The target is glycine cleavage system H protein: MNTPKELRYTKEHEWVRVEGENVRIGITDYAQSELGDIVFVELPEVGAEVTANEPFGSVESVKTVSELYAPISGTVVEVNEALNDHPEYVNESPYDKAWMIVVKPNDLSEIDNLLTAEQYEAMINEG

The starting binder is a nanobody (VHH): QVQLQESGGGLVQAGGSLRLSCKASGITVSTYNMTWYRQAPGKERELVALISTKGKIVTVDSVKGRFTISRDNVQNTVYLEMNNLKPEDTAVYYCNARNWSRGLSYWGQGTQVTVSS

This is the structural model for those sequences.
């Protein structure tokens, strides 16, 4: 499983990349592998408020539906609309093409509550 | 009280057609993502087709071109038109209504479809 070292992670399998004062959010390679083929992604609108540990969207595979949980509280400033027509990017390119939202955090220090790549890998390997 | 009631299942010969209906009460179908799932004996439940609140339609590859999901907002009913049926389509078909922003998910009781060779 690919777990980029520069990212932070949630227990719900979201990744976070700090980009200046904003954060970019998606789901991990591990999460997409467990879900199977993604057929539908539903994301909030630009301007929506998201709250840490609450849902911000959903992904649907042939097997199951999973809610997407916000890693940090803030305002959505970008949404990846390519996923409307290309949900398979979640399987193919979870860290590049399939970023989901960009958030301007209320408090960027909330990043410190998230898992490092090493901690996330330890969590998913404990089985 | 929310209720989803599937109907239209039955026994049909391979190559035949059926139309499933999912009539809702207690919710308005146009405000939910409406999905048909199916579950064959001994298998996991799988998505077949979805129509979103915005009208986007998703149909899985195994039934694409043969099955069509649609929504009738006047009748508050979602349909699955099933053509060129195959024995592997044999399953219980379930209707689901989901609104992720409110954390709501409702299931029907299912309707049996049996396709004989």
């Amino acid at each position: 499983m690919n777990t980029p070292k520069e990212l932070r992670y949630t227990k719900e399998h979201e990744w976070v990349r700090v980009e200046g004062e904003n954060v970019r959010i998606g789901i991990t390679d591990y999460a997409q592998s467990e879900l199977g083929d993604i057929v539908f992604v539903e994301l909030p609108e630009v301007g929506a408020e998201v709250t840490a540990n609450e849902p911000f969207g959903s992904v649907e595979s042939v097997k199951t539906v999973s809610e997407l949980y916000a890693p940090i509280s803030g305002t959505v400033v970008e949404v990846n609309e390519a996923l409307n027509d290309h949900p398979e990017y979640v399987n193919e390119s979870p860290y590049d093409k399939a970023w989901m939202i960009v958030v301007k955090p209320n408090d960027l220090s909330e990043i410190d509550n998230l898992l490092t790549a090493e901690q996330y890998e330890a969590m998913i390997n404990e089985g | 009280q929310v209720q989803l009631q599937e109907s239209g299942g039955g026994l049909v010969q391979a190559g035949g057609s059926l139309r499933l209906s999912c009539k809702a009460s207690g919710i308005t179908v146009s405000t939910y993502n409406m999905t048909w799932y199916r579950q064959a004996p001994g298998k996991e439940r799988e998505l077949v087709a979805l129509i979103s609140t915005k009208g986007k339609i998703v149909t899985v590859d195994s039934v694409k071109g043969r099955f069509t999901i649609s929504r009738d907002n006047v009748q508050n009913t979602v349909y699955l038109e099933m053509n060129n049926l195959k024995p592997e389509d044999t399953a219980v078909y379930y209707c689901n209504a989901r609104n992720w922003s409110r954390g709501l998910s409702y299931w029907g009781q299912g309707t049996q479809v049996t396709v004989s060779s």

Residues are numbered sequentially along each chain, without antibody numbering. The target site spans strands carrying Val39, Phe40, Glu42, Ser58, Glu60, Val65 and Glu67, nearby loops, and helical Asn84. It mixes hydrophobic side chains with acidic ones. All structures and effects on binding here are computed, and none is measured in a laboratory.

Each variant mutates the current lead, initially the starting nanobody, and is compared with it.

Problem. Does changing threonine 31 to aspartate (CDR1) and arginine 98 to histidine (CDR3) make a better binder?

Solution. Yes, it is predicted to, and this variant becomes the current lead. Arg98 rests against target Val65; His98 keeps that contact and adds packing and a hydrogen bond with target Glu67. Binder Thr35 also gains a hydrogen bond to target Glu60. Position 31 makes no lasting contact either way, so the compact, polar histidine ring is the likelier contributor.

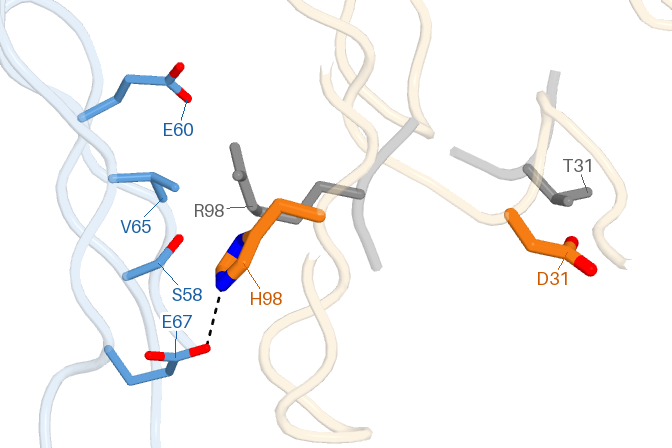
Arginine 98 to histidine and threonine 31 to aspartate near target Glu60, Val65 and Glu67, with old side chains gray, new ones orange and target residues blue. Here and below, any dashes link polar atoms that lie close in one sampled model; the description keeps to bonds found in a majority of the models.

Problem. Comment on whether serine 52 to aspartate (CDR2), with serine 105 to aspartate (CDR3), favours or disfavours binding.

Solution. The pair strongly disfavours predicted binding and is dropped. Position 52 still lies against target Phe40, and position 105 still only grazes target Val65. Unchanged contacts leave the loss unexplained, though extra negative charge may suit this acidic surface poorly.

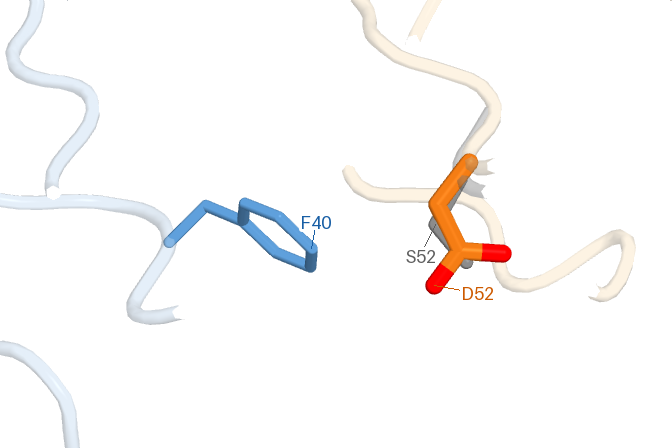
Serine 52 to aspartate beside target Phe40.

Problem. A colleague thinks serine 52 to phenylalanine, with glycine 103 to arginine (CDR3), binds more poorly than the current lead. Is that true?

Solution. Yes, the prediction is far poorer, and the lead stays. In the lead, Ser52 meets target Phe40 and Gly103 brushes target Glu67. The variant cannot be placed reliably, so its contacts are unknown. Either large side chain might crowd the interface.

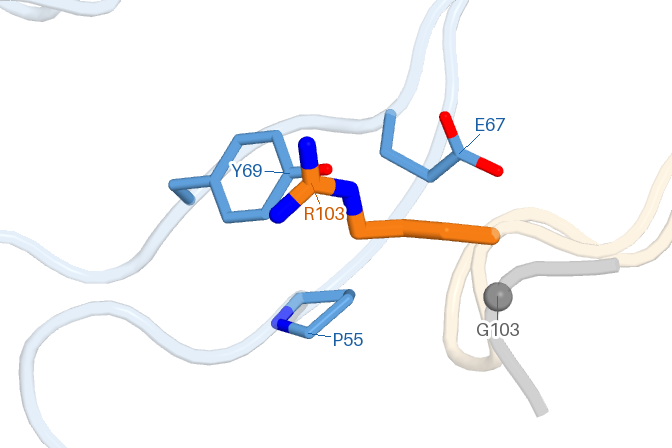
Glycine 103 to arginine, overlaid on the earlier pose near target Pro55, Glu67 and Tyr69.

Problem. Do asparagine 33 to tryptophan and threonine 35 to serine, both in CDR1, improve the binder?

Solution. No, the modelled result is much worse, and neither is kept. Asn33 hydrogen-bonds to target Glu42, while Thr35 bonds to and packs against target Glu60. No trustworthy pose emerges for the variant. A bulky indole may fit badly where a small amide sits, but serine could share the blame.

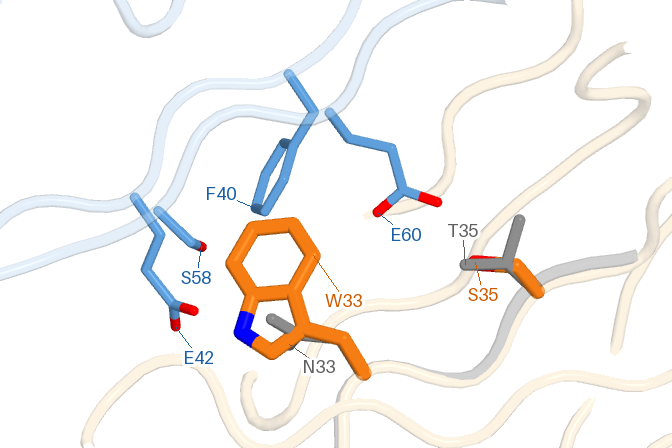
Asparagine 33 to tryptophan and threonine 35 to serine, overlaid on the earlier pose near target Phe40, Glu42, Ser58 and Glu60.

Problem. How do asparagine 33 to histidine and lysine 56 to arginine (CDR2) affect binding?

Solution. They disfavour it in the prediction, so the lead stands. His33 gives up the hydrogen bond to target Glu42, instead touching target Phe40 and bonding to Glu60. Arg56 preserves the lysine's contacts with target Phe40 and the Asn84 backbone, and adds packing on Asn84. The Glu42 bond may be worth more than these additions.

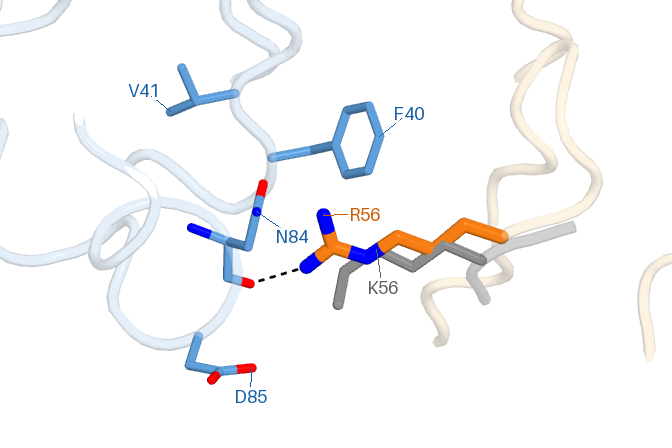
Lysine 56 to arginine near target Phe40, Val41, Asn84 and Asp85.

Problem. Is a colleague right to expect weaker binding from lysine 54 to tyrosine (CDR2) with histidine 98 to serine?

Solution. Yes, binding is computed to be far weaker, and the variant is discarded. Its pose is too uncertain to read. Tyrosine cannot reproduce the salt bridge from Lys54 to target Glu45, and serine is probably too short to span target Val65 and Glu67 as His98 does. The two effects cannot be separated.

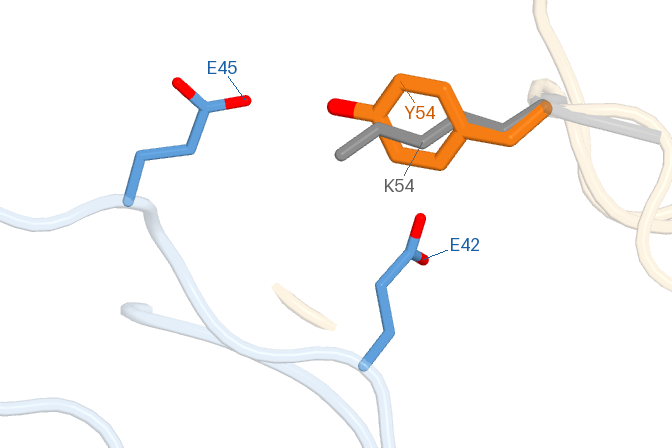
Lysine 54 to tyrosine, overlaid on the earlier pose near target Glu42 and Glu45.

Problem. Do leucine 50 to methionine and lysine 56 to leucine, both in CDR2, make a better binder?

Solution. No, a worse one is predicted, and the lead is unchanged. Met50 covers target Phe40 and Glu60 as leucine does. Leu56 still meets Phe40 but, lacking a side-chain donor, loses the hydrogen bond to the target's Asn84 backbone. That may contribute, although the Arg56 variant keeps the bond and also falls short.

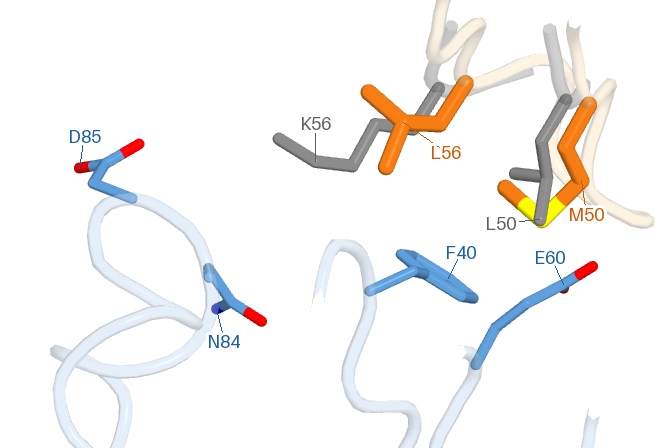
Leucine 50 to methionine and lysine 56 to leucine near target Phe40, Glu60, Asn84 and Asp85.

Problem. Comment on the effect of serine 101 to arginine with serine 105 to histidine, both in CDR3.

Solution. They favour predicted binding, and both enter the current lead. Ser105 only skims target Val65, whereas the longer His105 hydrogen-bonds to target Glu67. Position 101 has no persistent contact before or after. The new bond plausibly helps, as might arginine's positive charge near an acidic target.

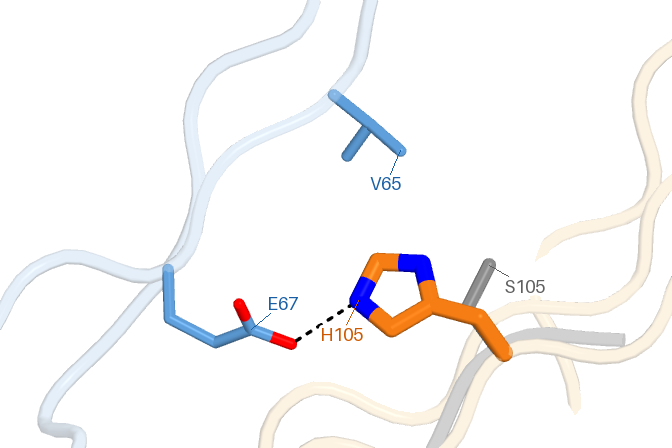
Serine 105 to histidine near target Val65 and Glu67.

Problem. Would you agree that serine 52 to tyrosine, with tryptophan 100 to isoleucine (CDR3), binds more poorly than the current lead?

Solution. Yes, far more poorly in the model, so both are rejected. Trp100 hydrogen-bonds to target Glu42 and spreads across that residue and Pro55 through Ser58. The variant has no dependable pose. Isoleucine probably cannot cover so broad a patch, and tyrosine may crowd target Phe40.

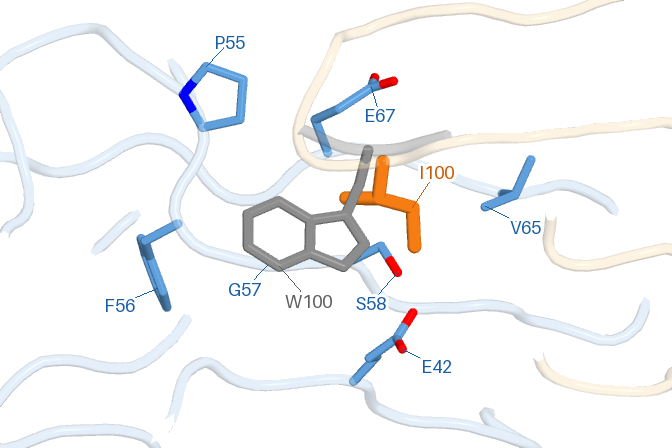
Tryptophan 100 to isoleucine, overlaid on the earlier pose near target Glu42, Pro55, Phe56, Gly57 and Ser58.

Problem. Is the binder improved by serine 52 to valine with tryptophan 100 to leucine?

Solution. No, it is predicted to be much worse, and the lead holds. Val52 still touches target Phe40. Leu100 reaches target Glu42, Phe56 and Gly57, but loses Pro55, Ser58 and the hydrogen bond. New contacts elsewhere, including a salt bridge from binder Glu44 to target Lys63, do not compensate. The broad indole seems valuable, though valine may also cost something.

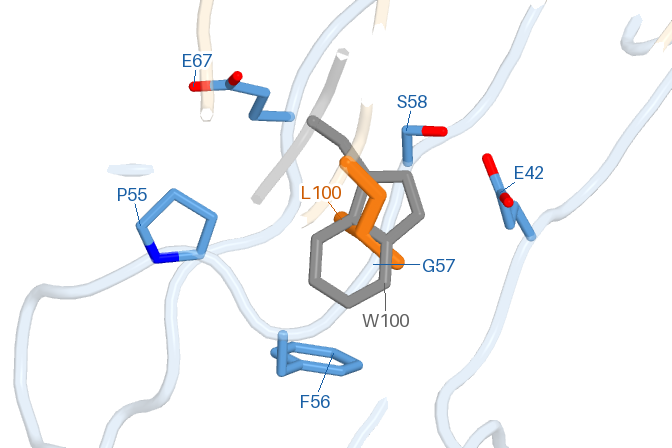
Tryptophan 100 to leucine near target Glu42, Pro55, Phe56, Gly57 and Ser58.

Problem. Do serine 52 to glycine and valine 58 to threonine (CDR2) favour or disfavour binding?

Solution. They heavily disfavour computed binding and are set aside. Gly52 hardly reaches target Phe40, and Thr58 keeps target Val39 but loses the valine's contact with Phe40. Removing one side chain and making another polar probably leaves this hydrophobic patch poorly covered.

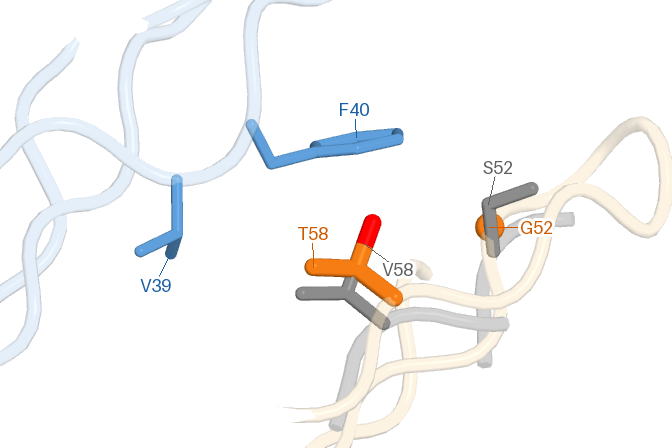
Serine 52 to glycine and valine 58 to threonine beside target Val39 and Phe40.

Problem. My colleague expects arginine 102 to tyrosine with leucine 104 to phenylalanine, both in CDR3, to weaken binding. What is your opinion?

Solution. No, binding is predicted to strengthen, and this becomes the current lead. Neither residue at 102 steadily contacts the target, and both residues at 104 merely graze target Glu67. Binder Trp100 even loses its hydrogen bond to target Glu42. The contacts do not explain the gain.

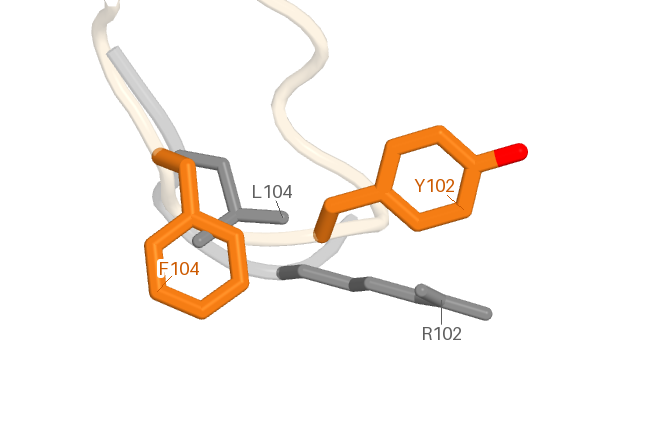
Arginine 102 to tyrosine and leucine 104 to phenylalanine, with no target residue close enough to draw.

Problem. Does histidine 98 to arginine, with tyrosine 102 to glutamate, give a better binder?

Solution. No, the prediction is worse, so His98 and Tyr102 stay. Arg98 retains target Val65 but loses Glu67, and binder Thr35 and Leu50 lose their bond and packing, respectively, with target Glu60. This mirrors the first variant and suggests histidine fits better, although Glu102, which makes no lasting contact, also adds negative charge.

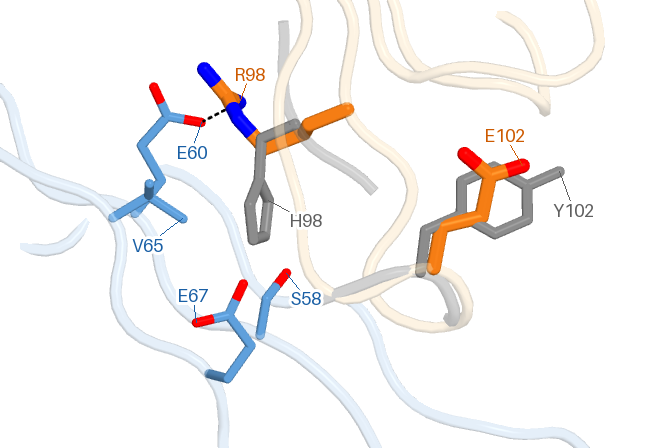
Histidine 98 to arginine and tyrosine 102 to glutamate, shown with target Ser58, Glu60, Val65 and Glu67.

Problem. Comment on whether threonine 35 to isoleucine, with asparagine 96 to phenylalanine (CDR3), favours binding.

Solution. It does in the model, and both join the current lead. Asn96 has no steady partner, whereas Phe96 packs against target Val65. Ile35 gives up the hydrogen bond to target Glu60 and only brushes Glu60 and Val65. Binder Tyr37 also loses its bond to Glu60, and binder Lys54 its salt bridge to target Glu45. Hydrophobic burial around Val65 seems to outweigh these polar links.

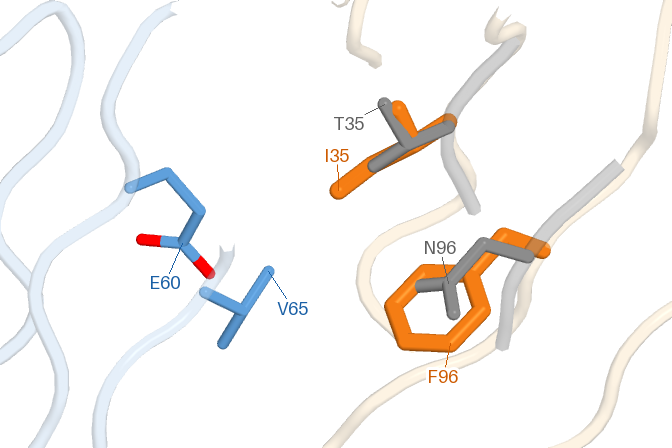
Threonine 35 to isoleucine and asparagine 96 to phenylalanine near target Glu60 and Val65.

Problem. Is it true that leucine 50 to phenylalanine, with serine 52 to proline, binds more poorly than the current lead?

Solution. Yes, as predicted binding falls, and neither is adopted. Both positions still meet target Phe40, and Phe50 keeps Glu60. However, binder Lys56 loses target Phe40 and the Asn84 backbone, and framework Leu47 loses target Val39. The larger ring or the rigid proline may shift CDR2.

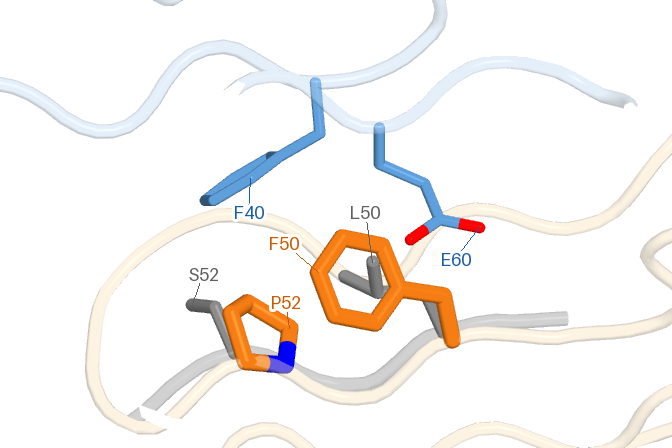
Leucine 50 to phenylalanine and serine 52 to proline beside target Phe40 and Glu60.

The best design overall carries Asp31, Ile35, Phe96, His98, Arg101, Tyr102, Phe104 and His105. Its interface is confidently modelled, and its predicted binding is far better than the starting nanobody's.

Final sequence: QVQLQESGGGLVQAGGSLRLSCKASGITVSDYNMIWYRQAPGKERELVALISTKGKIVTVDSVKGRFTISRDNVQNTVYLEMNNLKPEDTAVYYCFAHNWRYGFHYWGQGTQVTVSS

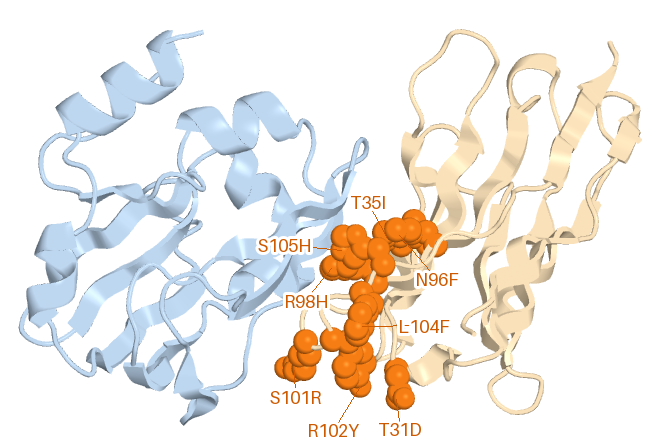
The final complex, with the target pale blue, the binder pale orange and side chains that differ from the start as orange spheres.

Because the mutations come in pairs, single-position preferences are inferences. The predictions favour covering target Phe40 with binder Leu50, a small Ser52 and Lys56, whose tip also bonds to the target's Asn84 backbone. Hydrophobic Val58 and Leu47 of the binder cover target Val39, and Leu47 pairs backbones with target Val62.

In CDR3, they favour a broad aromatic Trp100 over target Glu42 and Pro55 through Ser58, a hydrophobic Phe96 against target Val65, and His98 bridging Val65 and Glu67. In CDR1, a small polar Asn33 suits target Glu42, while hydrogen bonds to target Glu60 appear expendable.

The predictions argue against replacing binder Ser52, since every variant doing so fares worse, and against shrinking Trp100, enlarging Asn33, or exchanging Lys56 or His98.